# Antibody Fv design against a ParE-like toxin

The target is a type II bacterial toxin-antitoxin system ParE-like toxin domain-containing protein from Bacillota.

Target sequence: MYELVVLNSAAKQLSKFDKPVRNKIIAVLGEIAANPFIGDRLKGDLATLYSYHLKAAGVEYRIAYQIKEQEVVVIVM

Starting Fv, with heavy and light chains each numbered sequentially: VH: EVQLVQSGAEVKKPGASVKVSCKASGYNFTEHPIHWVRQAPGQGLEWIGYIFVEFDLNTYRRKFQGRVTMTADTSTSTVYMELSSLRSEDTAVYYCARLYLGYDDDDPNDYWGQGTLVTVSS VL: DVQVTQSPSSLSASVGDRVTITCRSSQSIDESFLGNSFSWYLHKPGKAPQLLIYEISNRASGVPDRFSGSGSGTDFTLTISSLQPEDFATYYCQQTYYNRATFGQGTKVEIK

In silico complex, binder last:
Amino acid sequence: MYELVVLNSAAKQLSKFDKPVRNKIIAVLGEIAANPFIGDRLKGDLATLYSYHLKAAGVEYRIAYQIKEQEVVVIVM
Amino acid sequence: EVQLVQSGAEVKKPGASVKVSCKASGYNFTEHPIHWVRQAPGQGLEWIGYIFVEFDLNTYRRKFQGRVTMTADTSTSTVYMELSSLRSEDTAVYYCARLYLGYDDDDPNDYWGQGTLVTVSS
Amino acid sequence: DVQVTQSPSSLSASVGDRVTITCRSSQSIDESFLGNSFSWYLHKPGKAPQLLIYEISNRASGVPDRFSGSGSGTDFTLTISSLQPEDFATYYCQQTYYNRATFGQGTKVEIK
Repeated sequence: MYELVVLNSAAKQLSKFDKPVRNKIIAVLGEIAANPFIGDRLKGDLATLYSYHLKAAGVEYRIAYQIKEQEVVVIVM
Repeated sequence: EVQLVQSGAEVKKPGASVKVSCKASGYNFTEHPIHWVRQAPGQGLEWIGYIFVEFDLNTYRRKFQGRVTMTADTSTSTVYMELSSLRSEDTAVYYCARLYLGYDDDDPNDYWGQGTLVTVSS
Repeated sequence: DVQVTQSPSSLSASVGDRVTITCRSSQSIDESFLGNSFSWYLHKPGKAPQLLIYEISNRASGVPDRFSGSGSGTDFTLTISSLQPEDFATYYCQQTYYNRATFGQGTKVEIK
């Protein structure tokens, strides 16, 4: 299981979502921390990042994260 | 007005534990990390770790991993830092702080508690 | 852990002197979107540390313009252009890397 690091900018974005959406995203972060390879590796200049897609309340969301030394670093949502 | 108010000085023997409290007021403390920093006599500032209550996240400097535990009580807006297996070199002033972490924050200021002296002596 | 080496460990200076303090980090901050930053603090005995410079070169609120910060990569500098009596204190650099903070060991600026 990887340690989860939520950067301040990602935490700020998350605080702006309605509670049901926020709770679903937090649960997905737990799943990513358990197995961070369930996301898609990005290409080109962003090849160090992963993206996980989810749908909540009929809206598509993407979580960008990095895997570094047994940590999942959440960057953007 | 943002304020962090810490518990009073402690005297402990080697091998004991200490639990320092930090009561936050003037903001929703769950939405910002609370950091702990110490300064031993004649030494520099040393970062210990942070607690980010909103995400149930605790991050500790590796030196303290296994000896430090940070917790919170949201009903009293209070965070705690507990340091176990105390040694004489743990004698220090311990600060809680809401540090500016340098990334697109709406409030680019630090807020520090007054400090808590912990003395570990035989 | 990131290591930050600060120099000098102490210096003596007179009011009006130009003072330069440097820090070197074991880890570059070139990927700033990852929450990496560099700051400078002033600390006087019996008081909490005071933020002087954030994000390399920005002065915190109320900090006089004689304080300036610069740097990139692993090398950072705090400059006090004309030292004042209230500036005799210990100064710390601080790097944040992936939300983890590291302080330099400090520079004590003493009156000559």

All structures and effects on binding described here are computed, not measured.

## Light Arg100 to Met

Replacing light Arg100 with Met is expected to reduce affinity sharply. In the starting design, this CDR-L3 arginine forms salt bridges with target Glu3 and Glu71, both on strands. Methionine has no charge to offer them, a plausible cause, although the variant cannot be placed reliably on the target. The starting design remains the current lead.

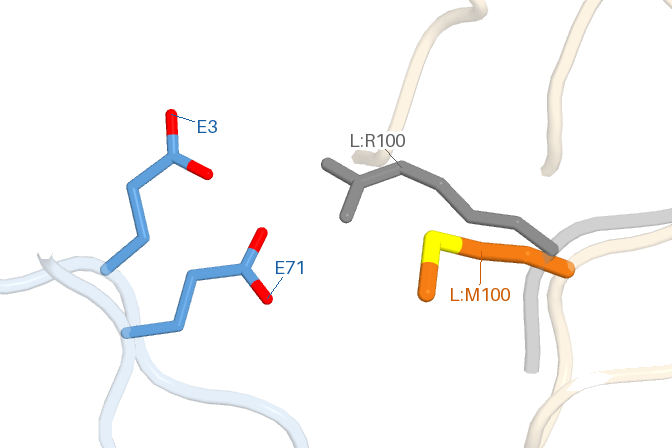
Light Arg100 (gray) to Met (orange) beside target Glu3 and Glu71 (blue), with the variant laid onto the earlier pose. Here and below, any dashes link polar atoms that lie close in one sampled model; only those that persist from model to model count as bonds in the text.

## Light Phe33 to Gly

Affinity is expected to stay about level when light Phe33 becomes Gly. The CDR-L1 ring rests on target Ile75, whereas glycine makes no lasting contact, so that packing appears to contribute little. The replacement is not kept.

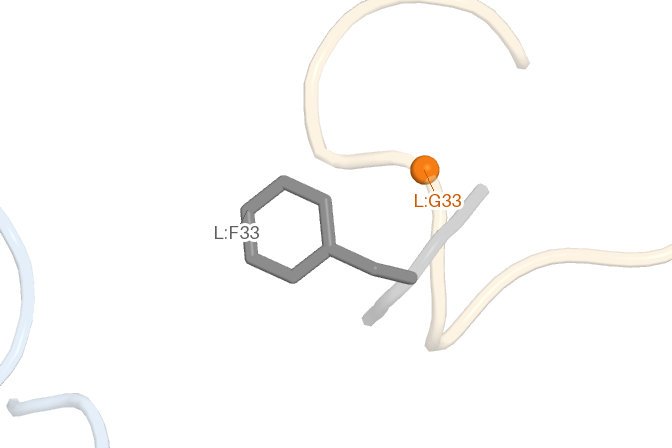
Light Phe33 to Gly, with the old binder laid onto the new pose.

## Light Arg100 to Asn

A large reduction in affinity is expected from light Arg100 to Asn. No dependable pose emerges, but a short, neutral amide cannot reproduce the salt bridges to target Glu3 and Glu71. Polarity alone seems a poor substitute for arginine's reach and charge.

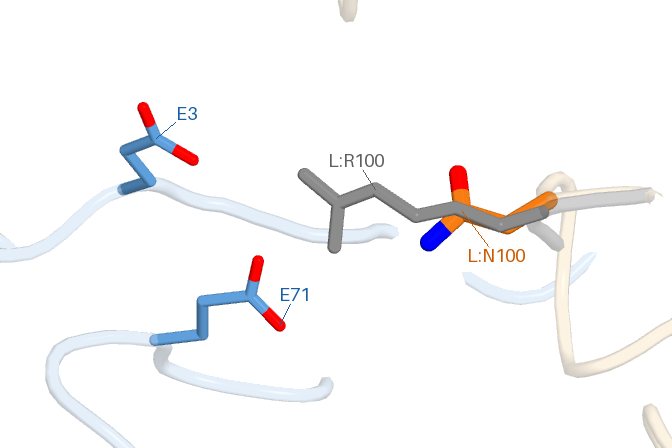
Light Arg100 to Asn near target Glu3 and Glu71, with the variant laid onto the earlier pose.

## Heavy Asp104 to Glu

Heavy Asp104 to Glu is expected to leave affinity essentially unchanged. The CDR-H3 aspartate only grazes target Lys12, and the longer glutamate merely brushes target Asn8 and Lys12. Elsewhere, light Phe33 loses its packing on target Ile75. The current lead keeps aspartate.

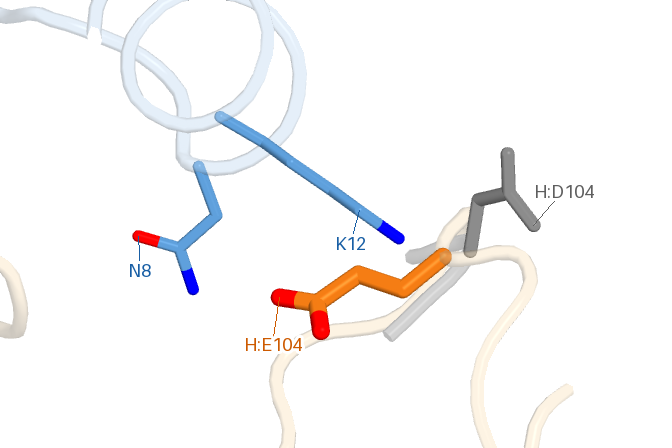
Heavy Asp104 to Glu, with target Asn8 and Lys12.

## Light Tyr98 to Arg

This step, light Tyr98 to Arg, is expected to enhance affinity. The CDR-L3 tyrosine hydrogen-bonds to target Gln66 and lies against Lys68 and Val73. Arginine gives up the hydrogen bond but keeps the packing, extends it to target Glu69, and forms salt bridges with Glu69 and Glu71. Pairing with this acidic patch probably outweighs the lost bond, and the variant becomes the current lead.

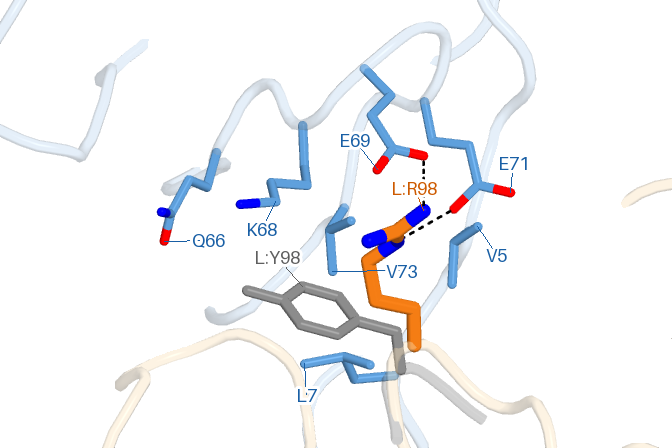
Light Tyr98 to Arg among target Gln66, Lys68, Glu69, Glu71 and Val73.

## Light Phe33 to Glu

Changing light Phe33 to Glu is expected to reduce affinity. In the current lead the ring sits against target Leu46; glutamate instead forms a salt bridge with target Lys68. Since glycine is tolerated here in the starting design, the cost may come from introducing a charge near nonpolar surface more than from removing the ring. Phenylalanine stays.

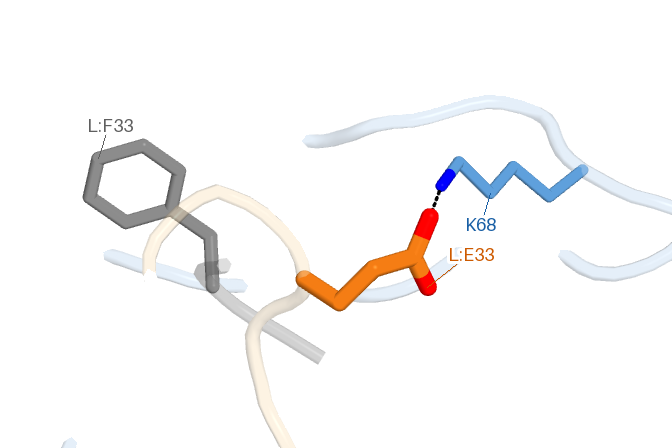
Light Phe33 to Glu beside target Lys68, with the old binder laid onto the new pose.

## Heavy Glu54 to Met

Enhanced affinity is expected from heavy Glu54 to Met. This CDR-H2 position trades a salt bridge with target Arg22 for packing against Ser15 and Arg22, both in helices, while heavy Asp104 gains a salt bridge to target Lys12. A flexible nonpolar side chain may cover this surface without the cost of stripping water from a carboxylate. Met54 joins light Arg98 in the current lead.

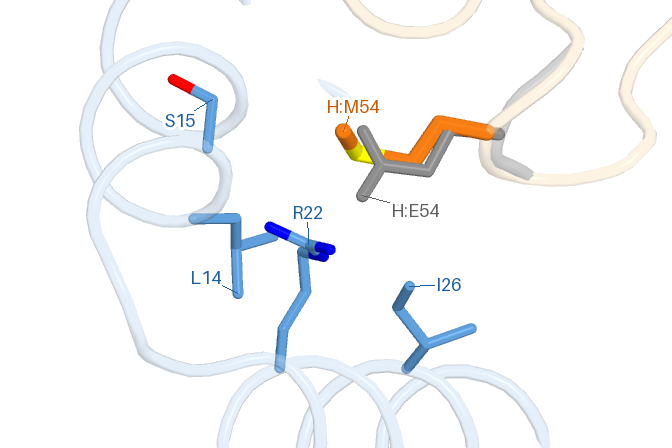
Heavy Glu54 to Met, with target Leu14, Ser15, Arg22 and Ile26.

## Light Arg98 to Asn

Light Arg98 to Asn is expected to reduce affinity and is not carried forward. Asparagine still meets target Val73 but loses the packing on Lys68 and the salt bridges to Glu69 and Glu71, which supports a role for length and positive charge. CDR-L1 also loosens: light Glu31 loses its salt bridge to target Lys68, and light Leu34 its packing on target Gln66 and Lys68.

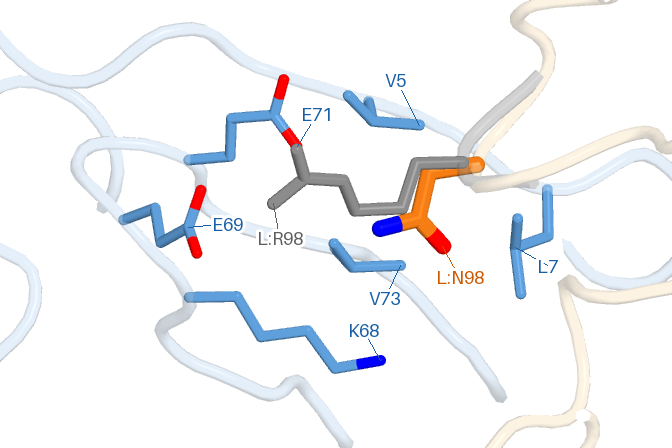
Light Arg98 to Asn among target Lys68, Glu69, Glu71 and Val73.

## Light Arg100 to Leu

With light Arg100 changed to Leu, affinity is expected to be greatly reduced. Arginine only skims target Glu3 and Glu71 in the current lead, and leucine holds no stable contact. Light Leu34 and Asn99 lose packing on target Lys68 and Val5, respectively, while heavy Asp106 gains packing on target Lys12 and light Tyr97 a hydrogen bond to target Lys68. These shifts hardly explain so large an effect; longer-range attraction to the glutamates may matter. Arginine is retained.

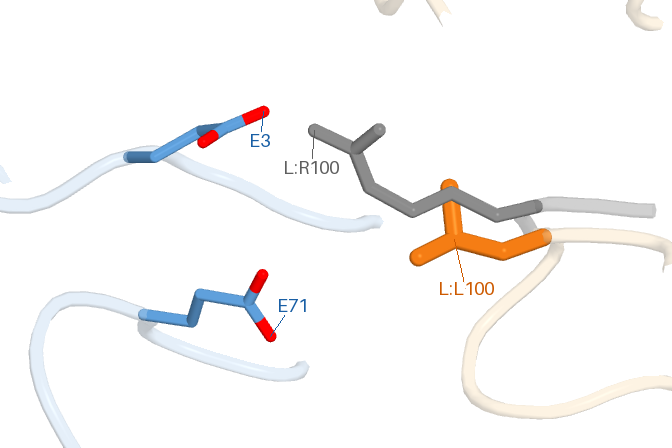
Light Arg100 to Leu, with target Glu3 and Glu71.

## Light Gly35 to Tyr

Replacing light Gly35 with Tyr is expected to reduce affinity. The CDR-L1 glycine scarcely reaches target Leu7, whereas tyrosine packs against Leu7, Lys68 and Val73 and hydrogen-bonds to Gln66. However, light Phe33 comes away from target Ile75, and light Leu34 from target Gln66 and Lys68. The ring seems to gain its contacts at its neighbors' expense, and glycine stays.

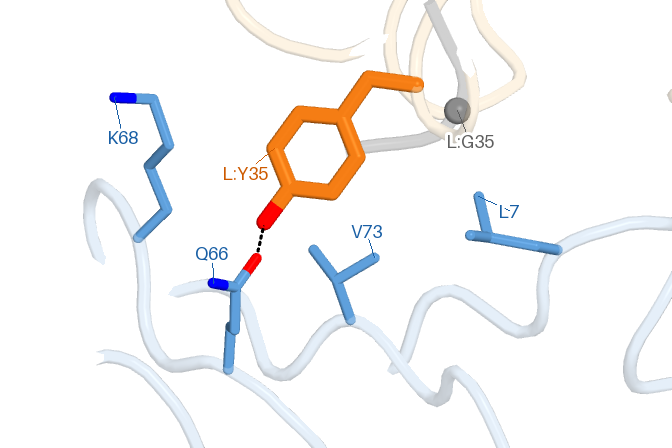
Light Gly35 to Tyr among target Leu7, Gln66, Lys68 and Val73.

## Heavy Glu31 to Phe

Heavy Glu31 to Phe is expected to enhance affinity. The CDR-H1 glutamate lies against target Ser15; phenylalanine covers both Ser15 and Arg22, and heavy Met54 gains packing on target Ile26. As at heavy position 54, nonpolar coverage appears to suit this helical surface better than an acid, despite the target's arginine. The variant becomes the current lead.

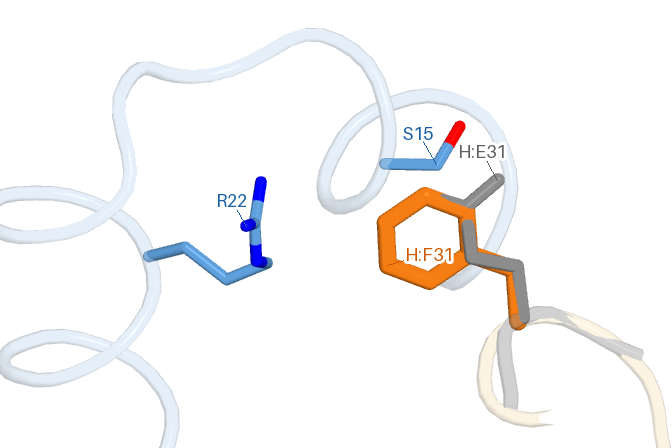
Heavy Glu31 to Phe beside target Ser15 and Arg22.

## Heavy Tyr103 to Gly

Little change in affinity is expected from heavy Tyr103 to Gly. The CDR-H3 tyrosine makes only glancing contact with target Asn8 and Ser9, and glycine still brushes Ser9, so the ring appears dispensable. The current lead is unchanged.

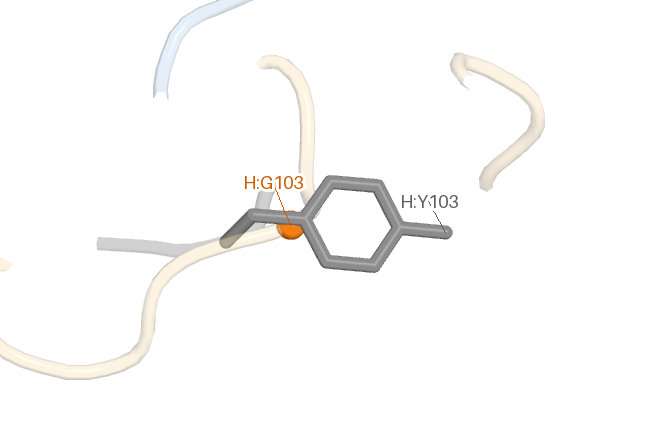
Close-up of heavy Tyr103 to Gly.

## Heavy Phe55 to Arg

Turning heavy Phe55 into Arg is expected to reduce affinity severely. The CDR-H2 ring nestles against target Val6, Leu14, Ile26 and Leu29, a hydrophobic patch where strand and helices meet. The variant has no trustworthy pose, but placing a charge among these side chains is probably costly. Phenylalanine is kept.

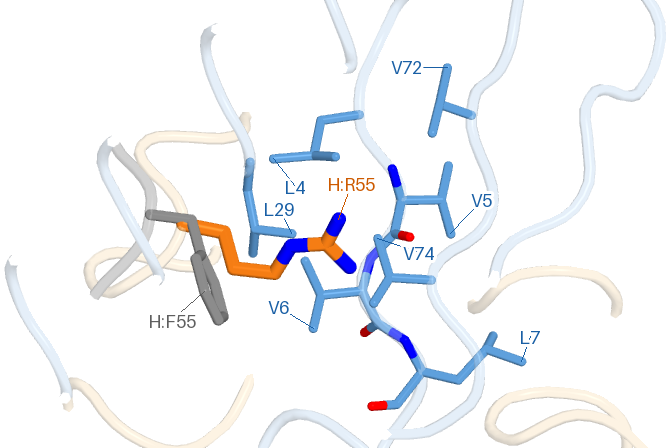
Heavy Phe55 to Arg near target Leu4, Val6 and Leu29, with the variant laid onto the earlier pose.

## Light Gly35 to Leu

Reduced affinity is expected for light Gly35 to Leu. Where glycine just grazes target Leu7, leucine packs against Lys68 and Val73. Light Leu34 again loses target Lys68, suggesting that bulk here crowds the loop. Heavy Gly102 also loses its backbone hydrogen bond to target Asn8, and heavy Asp104 its salt bridge to target Lys12. The replacement is dropped.

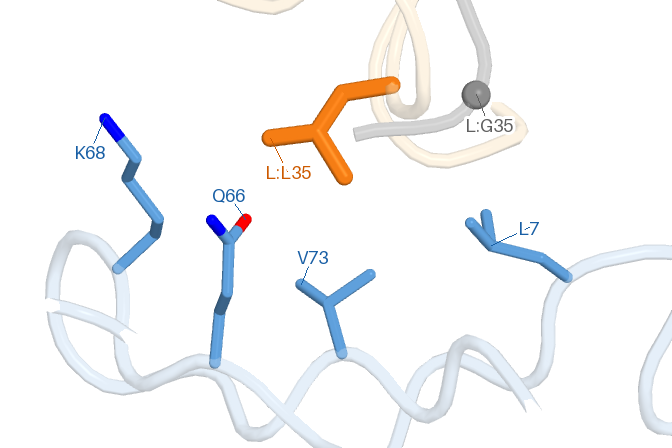
Light Gly35 to Leu among target Leu7, Gln66, Lys68 and Val73.

## Heavy Asp106 to Tyr

The step from heavy Asp106 to Tyr is expected to reduce affinity. The CDR-H3 aspartate both packs and forms a salt bridge with target Lys12, while tyrosine finds no steady partner. Heavy Met54 also slips off target Ile26. Losing the charge pair is the likely cause, and aspartate stays.

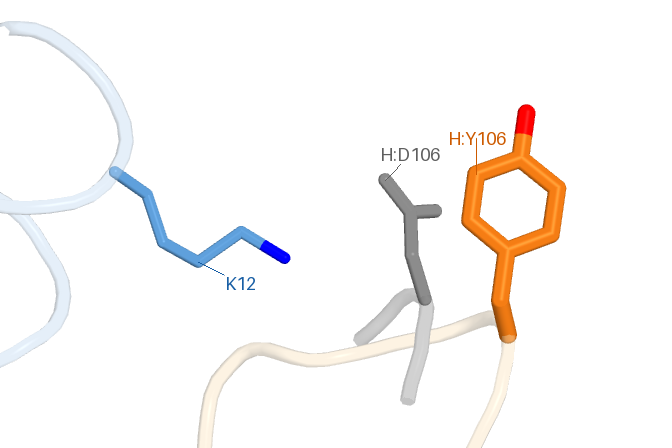
Heavy Asp106 to Tyr beside target Lys12.

## Heavy Leu57 to Phe

Heavy Leu57 to Phe is expected to reduce affinity steeply. The CDR-H2 leucine rests on target Leu4; phenylalanine keeps that contact and adds Glu3, while heavy Met54 and Phe55 gain packing on target Leu14 and Leu4, respectively. The contacts do not explain the result, though the larger ring may strain the fit. Leucine is retained.

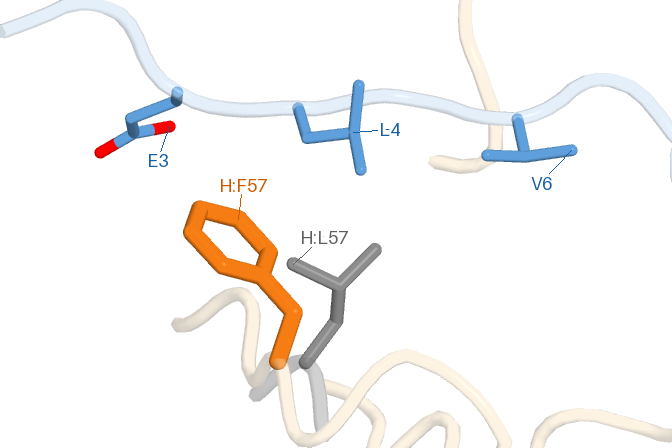
Heavy Leu57 to Phe, with target Glu3, Leu4 and Val6.

## Light Arg98 to Gly

Affinity is expected to be reduced when light Arg98 becomes Gly. The salt bridges to target Glu69 and Glu71 and the packing on Lys68 and Val73 disappear, leaving a faint touch on Val5. Light Leu34, heavy Gly102 and heavy Asp104 lose their respective interactions with target Lys68, Asn8 and Lys12.

New contacts apparently fail to compensate: heavy Phe55 packs on target Ala11, light Asp30 pairs with target Lys68, and light Ser32 makes a backbone hydrogen bond to target Gln66. Arginine stays.

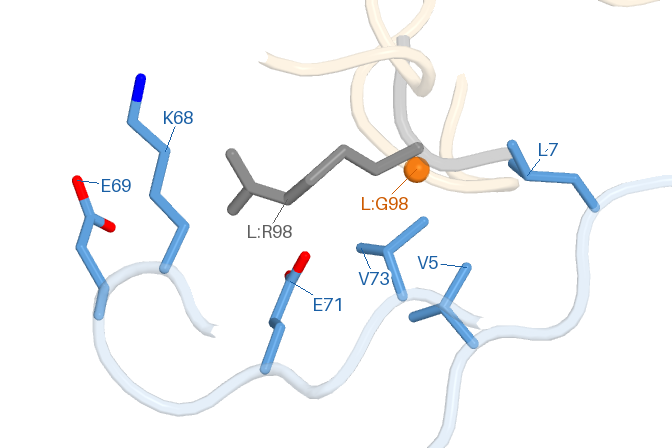
Light Arg98 to Gly among target Val5, Lys68, Glu69, Glu71 and Val73.

## Light Tyr98 to Arg, heavy Glu54 to Met and heavy Glu31 to Phe together

The best design carries these three replacements, which together are expected to enhance affinity greatly over the start. Its interface is predicted with confidence.

Final Fv: VH: EVQLVQSGAEVKKPGASVKVSCKASGYNFTFHPIHWVRQAPGQGLEWIGYIFVMFDLNTYRRKFQGRVTMTADTSTSTVYMELSSLRSEDTAVYYCARLYLGYDDDDPNDYWGQGTLVTVSS VL: DVQVTQSPSSLSASVGDRVTITCRSSQSIDESFLGNSFSWYLHKPGKAPQLLIYEISNRASGVPDRFSGSGSGTDFTLTISSLQPEDFATYYCQQTYRNRATFGQGTKVEIK

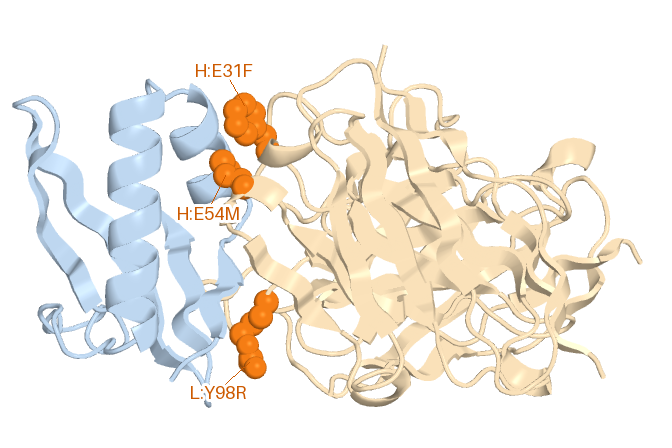
The final complex, with the target pale blue, the binder pale orange and the side chains that differ from the start as orange spheres.

The predictions favor nonpolar side chains across the heavy chain's first two CDRs. Heavy Phe55 supplies a ring for target Val6, Leu14, Ile26 and Leu29. Heavy Phe31 covers target Ser15 and Arg22, heavy Met54 settles on target Ala11 and Ile26, and heavy Leu57 fits against target Leu4.

Elsewhere they favor complementary charges: arginine at light 98 and 100 for the acidic patch around target Glu69 and Glu71, and acidic residues facing target Lys12, with clearer evidence for heavy Asp106 than for Asp104. Heavy Phe52 and Gly102 and light Glu31, Leu34 and Asn99 also make contacts, but their preferences are untested. The rings of light Phe33 and heavy Tyr103 appear optional.

For predicted affinity, the changes most worth avoiding are a neutral residue at light 100, arginine at heavy 55 and phenylalanine at heavy 57. Bulk at light 35, glutamate at light 33, a short neutral residue at light 98 and tyrosine at heavy 106 are also disfavored, even where the variant gains new contacts.